# Mutating a nanobody against nucleoid-associated protein DRG37_04455

The target is the bacterial nucleoid-associated protein DRG37_04455.

Target sequence: MCAKAGLDRNVVLLFYQCMSFNMNELLTQLKNIQSRIKEIQARLGDKTVDAEAGGGMVRVTLTGRQELKEIKLDPICVDKRDIPMLEDLILAAVNQGIKKSRELASEELKDLAGGLPIPIDLF

Starting nanobody, numbered sequentially along the chain: QVQLQESGGGLVQAGGSLRLSCAASGSIHDDDFAGWYRQAPGKQREFVAISRERKTRYAGSVKGRFTISRDNAKNTVYLQMNSLEPEDTAVYYCNVDGPTGAYWGQGTQVTVSA

Structure prediction before any mutation:
């Protein structure tokens, strides 16, 4: 029984010494976190982000695991006399997509921490 | 985080000229894409001009008449529009694409009367 009374009972219950003396419960919480992380990683593969460069002349779609799913090129950006500009447009769109994919993954992990029944604050 | 504000639009007679400006609230770097796009009523937004590292490219319909330029010291992108035609009537948008994201202005109206 790890409850104690205080002004804010819900906060006090979360910090009470339940965390300090039950190694089996700690190990169970770590396994729950690991399982949730695996779930979120699997779901990230099903989520997508979109990015573009050159006002939409290059558009890309990535998964939440940073996998390229689609590249769409507007024909106006394809000019054999200036391949370097096309390459730069593609690089800009893809790099922006990677950044958005990382942000999506970060938000999913933030929700994991906020939604898990973790009785302690990790120090 | 860059905010863009276009200016310089207005009403002009066919054959006339306008110079659009796009002021950025932050730095524009040489390796950023800076461009101009336009949207006529009932049409999709279309490419007009783009610049990066002193290289430029234009839509075929404006090549030879429009010139994109920029002054990175003033964080400003320009579009000089010459020999304007009624078909150039549209809302003109500025765009800057850099490592931190794509930024768009709110647009400035250009109307070319016959």
């Amino acid at each position: 029984m790890c409850a104690k009374a205080g002004l804010d009972r819900n906060v006090v219950l979360l910090f009470y010494q339940c965390m300090s003396f039950n190694m089996n419960e700690l190990l169970t919480q770590l396994k729950n976190i690991q399982s949730r992380i695996k779930e979120i990683q699997a779901r990230l593969g099903d989520k997508t982000v979109d990015a573009e460069a050159g006002g939409g002349m290059v558009r890309v779609t990535l998964t939440g695991r940073q996998e390229l799913k689609e590249i769409k090129l507007d024909p106006i950006c394809v000019d054999k006399r200036d391949i370097p500009m096309l390459e730069d447009l593609i690089l800009a769109a893809v790099n922006q997509g990677i950044k958005k994919s990382r942000e999506l993954a970060s938000e999913e992990l933030k929700d994991l921490a906020g939604g898990l029944p973790i009785p302690i604050d990790l120090f | 985080q860059v905010q863009l504000q276009e200016s310089g639009g207005g009403l002009v007679q066919a054959g006339g000229s306008l110079r659009l400006s796009c002021a950025a609230s932050g730095s524009i770097h040489d390796d950023d894409f800076a461009g101009w796009y336009r949207q006529a009523p009932g049409k999709q937004r279309e490419f007009v001009a783009i610049s990066r590292e002193r290289k430029t490219r234009y839509a075929g319909s404006v090549k030879g008449r429009f010139t994109i330029s920029r002054d990175n010291a003033k964080n400003t992108v320009y579009l000089q529009m010459n020999s304007l035609e009624p078909e150039d009537t549209a809302v003109y948008y500025c765009n800057v694409d850099g490592p931190t994201g794509a930024y768009w202005g709110q647009g400035t109206q250009v109307t070319v009367s016959a």

Nothing here was tested at the bench, so every structure and every change in binding is a model's prediction.

## Design 1: G to S at position 98, T to G at position 100

Both binder residues lie in CDR3, and neither has known contacts because the starting nanobody cannot be placed reliably on the target. Predicted binding is essentially unchanged. The placement stays uncertain, and the starting design remains the incumbent.

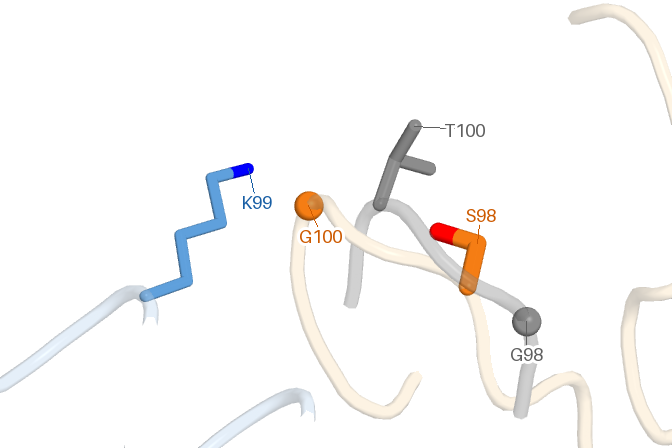
G to S at position 98 and T to G at position 100 with target K99, showing old side chains in gray, new ones in orange and target residues in blue. In every panel, a dashed line is a polar contact in that particular model; a bond that most other predictions lack is treated as absent in the text.

## Design 2: I to F at position 50, D to F at position 97

Binder I50 in CDR2 and D97 in CDR3, neither with established partners, both become aromatic. This design is predicted to bind more weakly and is dropped. Its position on the target is also unresolved, so contacts cannot explain the loss.

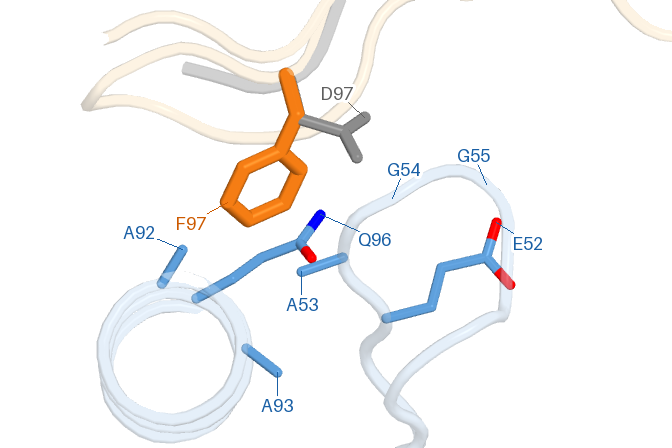
D to F at position 97, with target residues including E52, A53, G54, G55 and Q96.

## Design 3: F to A at position 33, G to A at position 101

Binder F33 in CDR1 loses its ring and G101 in CDR3 gains a methyl group, with no trustworthy contacts for either beforehand. The prediction hardly moves, and the incumbent stays. With neither design docked convincingly, this says little about what F33 could do in a settled interface.

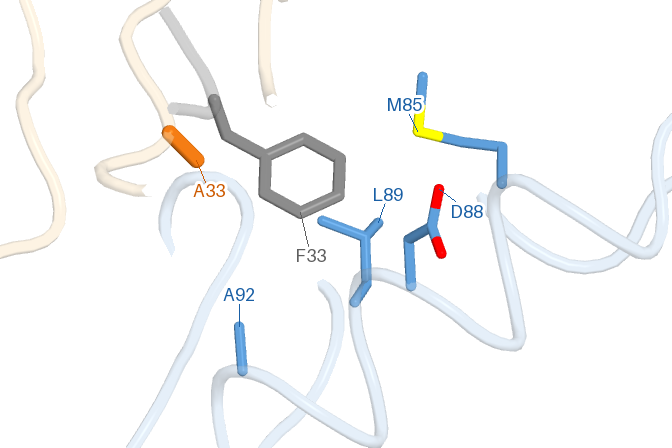
F to A at position 33, with target M85, D88, L89 and A92.

## Design 4: E to R at position 53, G to N at position 101

Binder E53 in CDR2 reverses charge and G101 gains an amide, again with no known partners to lose. The design is predicted to bind much more tightly and becomes the incumbent.

A defined complex now appears, with the backbone of binder N101 hydrogen bonding to target Q96. Binder R53 makes no lasting contact, though its charge may suit the acidic surface facing CDR2. The credit cannot be divided between the mutations.

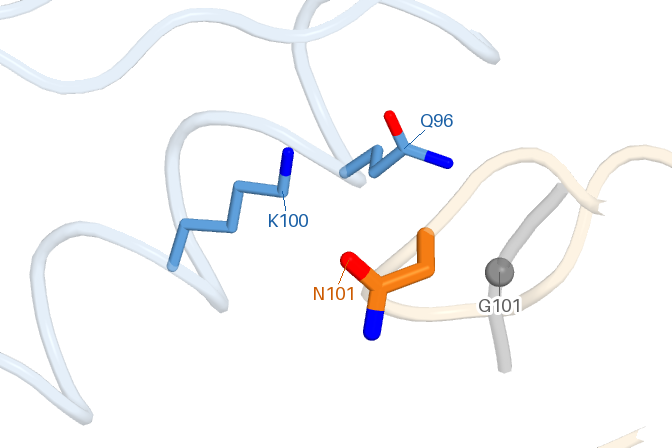
G to N at position 101, with target Q96 and K100.

## Design 5: R to K at position 57, A to S at position 102

In CDR2, binder R57 forms a salt bridge with target D82 and rests against M85. In CDR3, binder A102 touches target E52. Tighter binding is predicted, and this design takes over as incumbent.

Binder K57 pairs with target D79 and lies against I76 and M85, while binder K55 picks up D82. The new hydroxyl of binder S102 allows a hydrogen bond to the backbone of target E52. Either the wider charge pairing or this added bond could explain the gain.

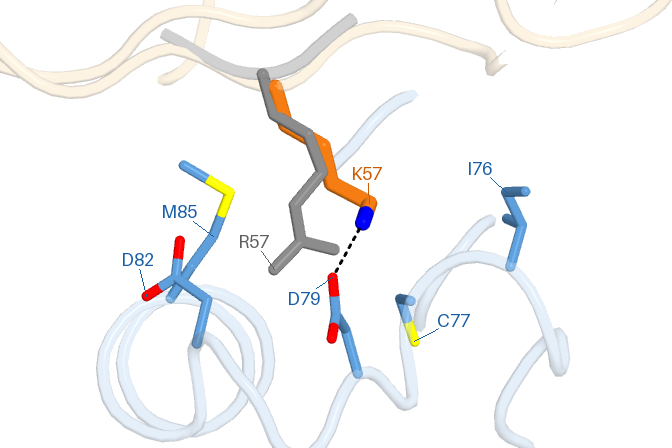
R to K at position 57, with target I76, D79, D82 and M85.

## Design 6: F to D at position 33, K to D at position 55

Binder F33 sits against the helical target residues D88, L89 and A92, and binder K55 in CDR2 pairs with target D82. The double mutant is predicted to bind much more weakly and is discarded. It no longer docks reliably, plausibly because both new carboxylates would face acidic residues and a hydrophobic contact is removed.

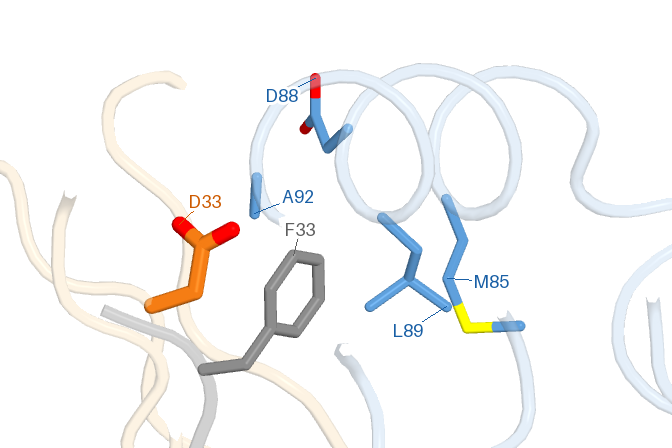
F to D at position 33, with target M85, D88, L89 and A92.

## Design 7: R to S at position 52, K to R at position 55

Binder R52 in CDR2 makes a salt bridge with target D88, as K55 does with target D82. Predicted binding is about level, so design 5 stays.

Binder S52 has no persistent partner, but R55 reaches across target P84 and M85 to pair with D88. One arginine appears to stand in for another, suggesting that D88 can be served from either position.

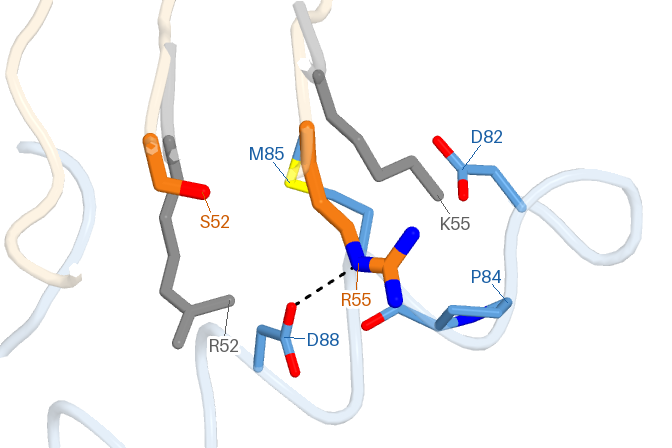
K to R at position 55 and R to S at position 52, with target D82, P84, M85 and D88.

## Design 8: K to F at position 57, P to W at position 99

Binder K57 contacts target I76 and M85 and pairs with D79, while binder P99 in CDR3 leans on target K99. Much weaker binding is predicted, and neither mutation is kept.

Binder F57 touches target I76, K80 and M85 but cannot form the salt bridge, and binder W99 lies against target N95. The lost charge pair may matter, as may replacing a proline that probably restrains the loop.

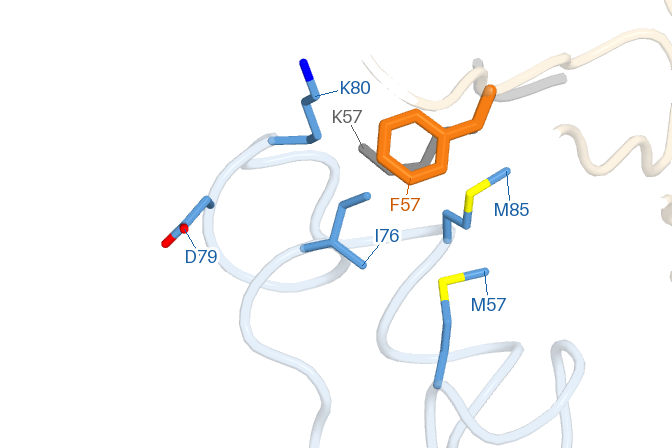
K to F at position 57, with target M57, I76, D79, K80 and M85.

## Design 9: K to Y at position 57, N to Q at position 95

Binder K57 again gives up its pairing with target D79, while binder N95 in CDR3, hydrogen bonded to the backbone of target G55, is lengthened. The model predicts no real change in binding, and the incumbent holds.

The nanobody shifts on the target. Binder Y57 lies along target P84, M85 and D88 and hydrogen bonds to D88, binder Q95 keeps the bond to target G55, and binder K55 loses target D82. Salt bridges here can apparently be traded for other contacts.

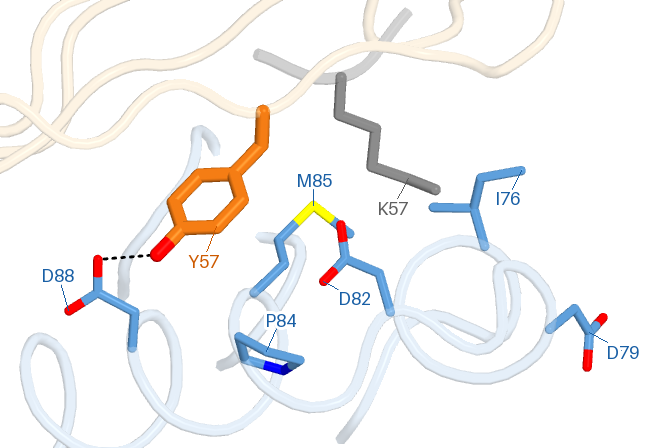
K to Y at position 57, with target I76, D79, D82, P84, M85 and D88.

## Design 10: R to E at position 52, G to D at position 98

Binder R52 pairs with target D88, and the backbone of binder G98 hydrogen bonds to target Q96. This design is predicted to bind more weakly and is set aside.

Binder E52 puts a negative charge beside target D88, although binder R53 steps in with a salt bridge. Binder D98 only grazes target A92 and Q96. Repulsion and the missing backbone bond are both plausible costs.

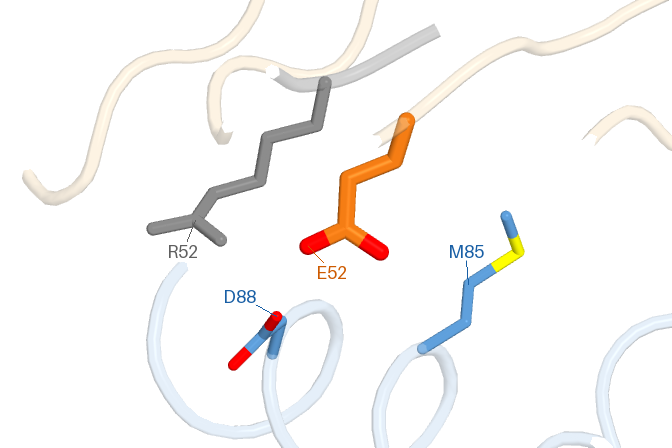
R to E at position 52, with target M85 and D88.

## Design 11: N to F at position 101, S to Y at position 102

Binder N101 bonds through its backbone to target Q96, and S102 bonds to the backbone of target E52. With both made aromatic, predicted binding is much weaker, so the incumbent stays.

Binder F101 keeps its bond, Y102 still hydrogen bonds to target E52, and binder I50 leaves target G54. These modest changes do not explain so large a drop, though the rings may be too bulky for this polar region.

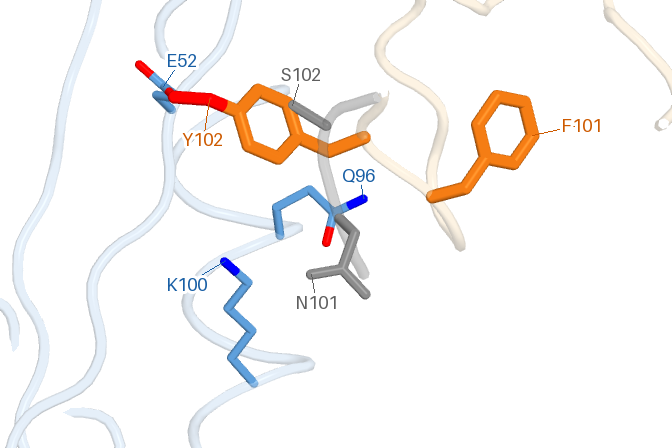
S to Y at position 102 and N to F at position 101, with target E52, Q96 and K100.

## Design 12: F to Y at position 33, T to L at position 100

Binder F33 covers target D88, L89 and A92, and binder T100 touches target K99. The pair is predicted to bind much more weakly and is not retained. The model cannot settle on a complex, so contacts do not reveal whether the added hydroxyl or the larger leucine is responsible.

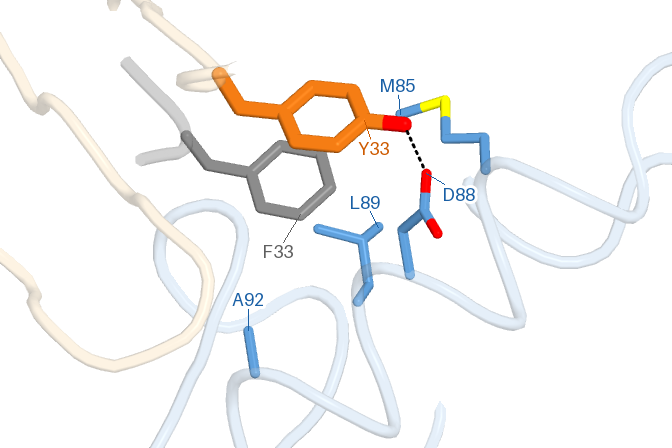
F to Y at position 33, with target M85, D88, L89 and A92.

## Design 13: T to L at position 56, T to P at position 100

Binder T56 in CDR2 just brushes target M85, while T100 rests on target K99. The model predicts much weaker binding, leaving the incumbent in place.

Binder L56 finds no stable partner. P100 still touches target K99, but binder G98 loses its backbone bond to target Q96. Proline may bend CDR3 out of shape, although the leucine could also contribute.

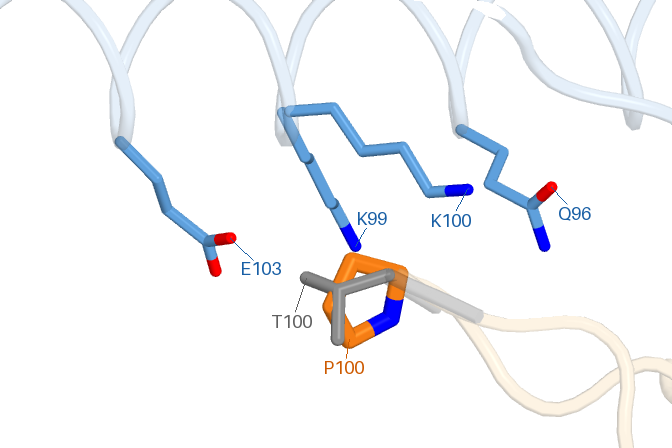
T to P at position 100, with target Q96, K99, K100 and E103.

## Design 14: F to Y at position 33, K to H at position 55

Binder F33 lies on target D88, L89 and A92, and binder K55 pairs with target D82. Binding is predicted to weaken, and both mutations are dropped.

Binder Y33 hydrogen bonds to target D88 and touches M85 and L89, but no longer A92. Binder H55 offers target D82 a hydrogen bond in place of a salt bridge, probably a poorer match. The complex survives here, hinting that tyrosine alone did not undo design 12.

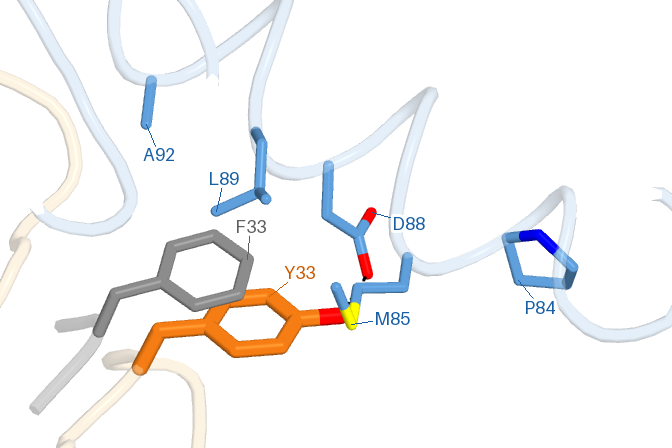
F to Y at position 33, with target P84, M85, D88, L89 and A92.

## Design 15: G to H at position 98, N to L at position 101

Binder G98 and N101 both hydrogen bond through their backbones to target Q96. This design is predicted to bind much more weakly and goes no further.

Binder H98 holds no consistent contact, and L101 only skims target Q96 and K99. Binder N95 also loses its bond to target G55. Side chains can affect backbone bonds by changing a loop's shape, which is the likely problem here.

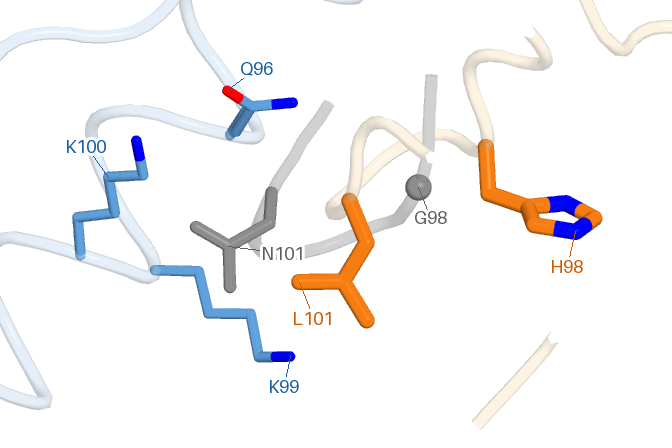
N to L at position 101 and G to H at position 98, with target Q96, K99 and K100.

## Design 16: I to H at position 50, K to Y at position 55

Binder I50 touches the target loop at G54, and binder K55 pairs with target D82. Predicted binding is much weaker, and design 5 remains the incumbent. No dependable placement is found. A polar ring at 50 may fit poorly, and tyrosine at 55 removes a positive charge facing an acidic patch.

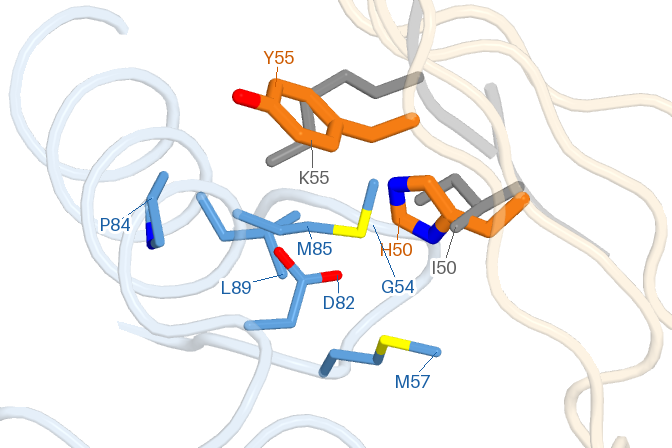
I to H at position 50 and K to Y at position 55, with target residues including G54, M57, D82 and M85.

## Design 17: K to R at position 55, G to K at position 98

Binder K55 pairs with target D82, and the backbone of binder G98 bonds to target Q96. The design is predicted to bind more tightly and becomes the incumbent.

Binder R55 rests on target P84 without the salt bridge, while K98 preserves the backbone bond that aspartate and histidine lacked. Binder F33 gains target M85 as binder K57 leaves it, and binder N101 adds a hydrogen bond to target K100. The gain may come from this subtle reseating, but neither mutation is tested alone.

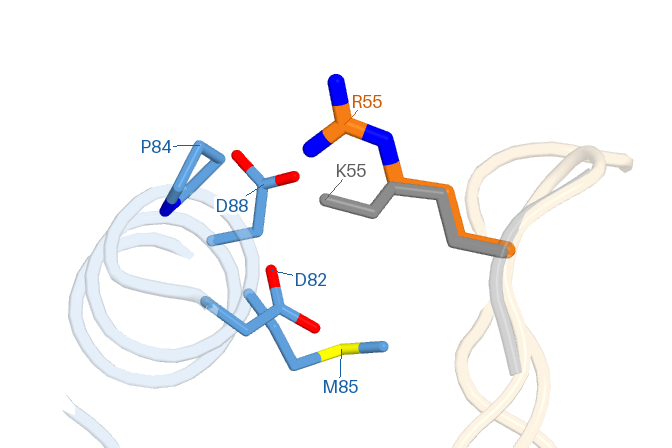
K to R at position 55, with target D82, P84, M85 and D88.

## Design 18: F to L at position 33, T to A at position 100

Binder F33 now spans target M85, D88, L89 and A92, and T100 touches target K99. Shrinking both gives weaker predicted binding, so neither mutation is kept.

Binder L33 reaches only target A53 and L89, while A100 still touches target K99. Binder N95 and N101 lose their bonds to target G55 and K100, respectively. Leucine probably covers the helix less well than the ring, though the alanine may also loosen CDR3.

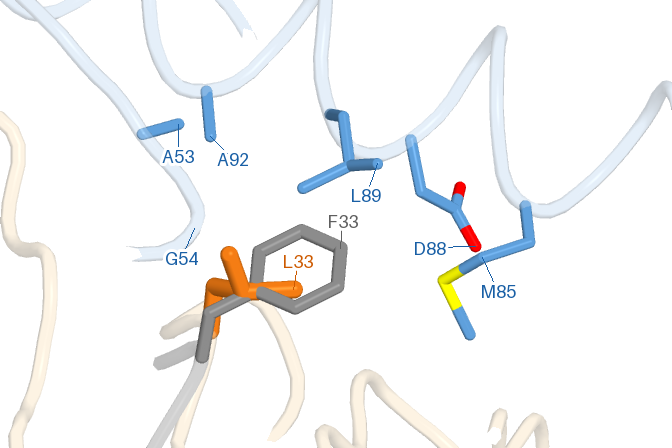
F to L at position 33, with target residues including A53, M85, D88, L89 and A92.

## The final design and what the predictions favor

Design 17 is the best overall, carrying binder R53, R55, K57, K98, N101 and S102. It is predicted to bind much more tightly than the starting nanobody, with moderate confidence in the interface.

Final sequence: QVQLQESGGGLVQAGGSLRLSCAASGSIHDDDFAGWYRQAPGKQREFVAISRRRRTKYAGSVKGRFTISRDNAKNTVYLQMNSLEPEDTAVYYCNVDKPTNSYWGQGTQVTVSA

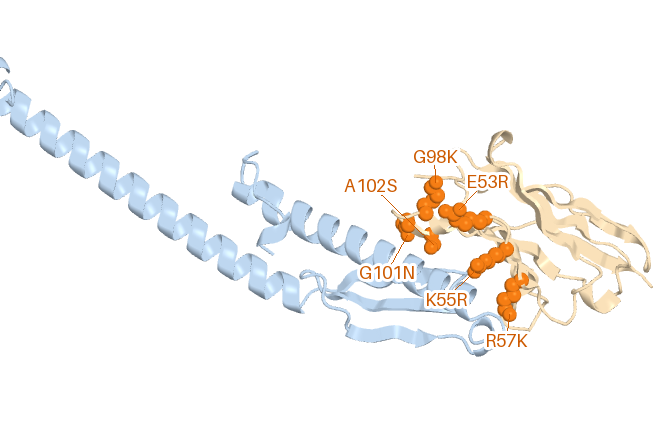
The whole final complex, with the target pale blue, the binder pale orange and side chains that differ from the start as orange spheres.

The predictions favor phenylalanine at binder position 33, covering target M85, D88, L89 and A92. Nearby, they favor positive charge in CDR2, where binder R52 pairs with target D88, binder K57 pairs with target D79, and binder R55 lies on target P84. Individual salt bridges seem replaceable when other contacts compensate.

The target's strand and loop from E52 to G55 suit partners that hydrogen bond to backbone, supplied by binder Y37, N95, D97 and S102. Among the unmutated framework residues, binder F47 covers target M57 and I76, and binder W104 meets target G55. Along the target helix bearing Q96, K99 and K100, the predictions favor a CDR3 that keeps the backbone bonds from binder K98 and N101 to Q96, with compact polar side chains at 100 to 102.

Because mutations come in pairs, the warnings are inferences. The predictions argue against acidic residues at binder positions 33, 52 and 55, rings at 50, large hydrophobic side chains from 99 to 102, and proline at 100.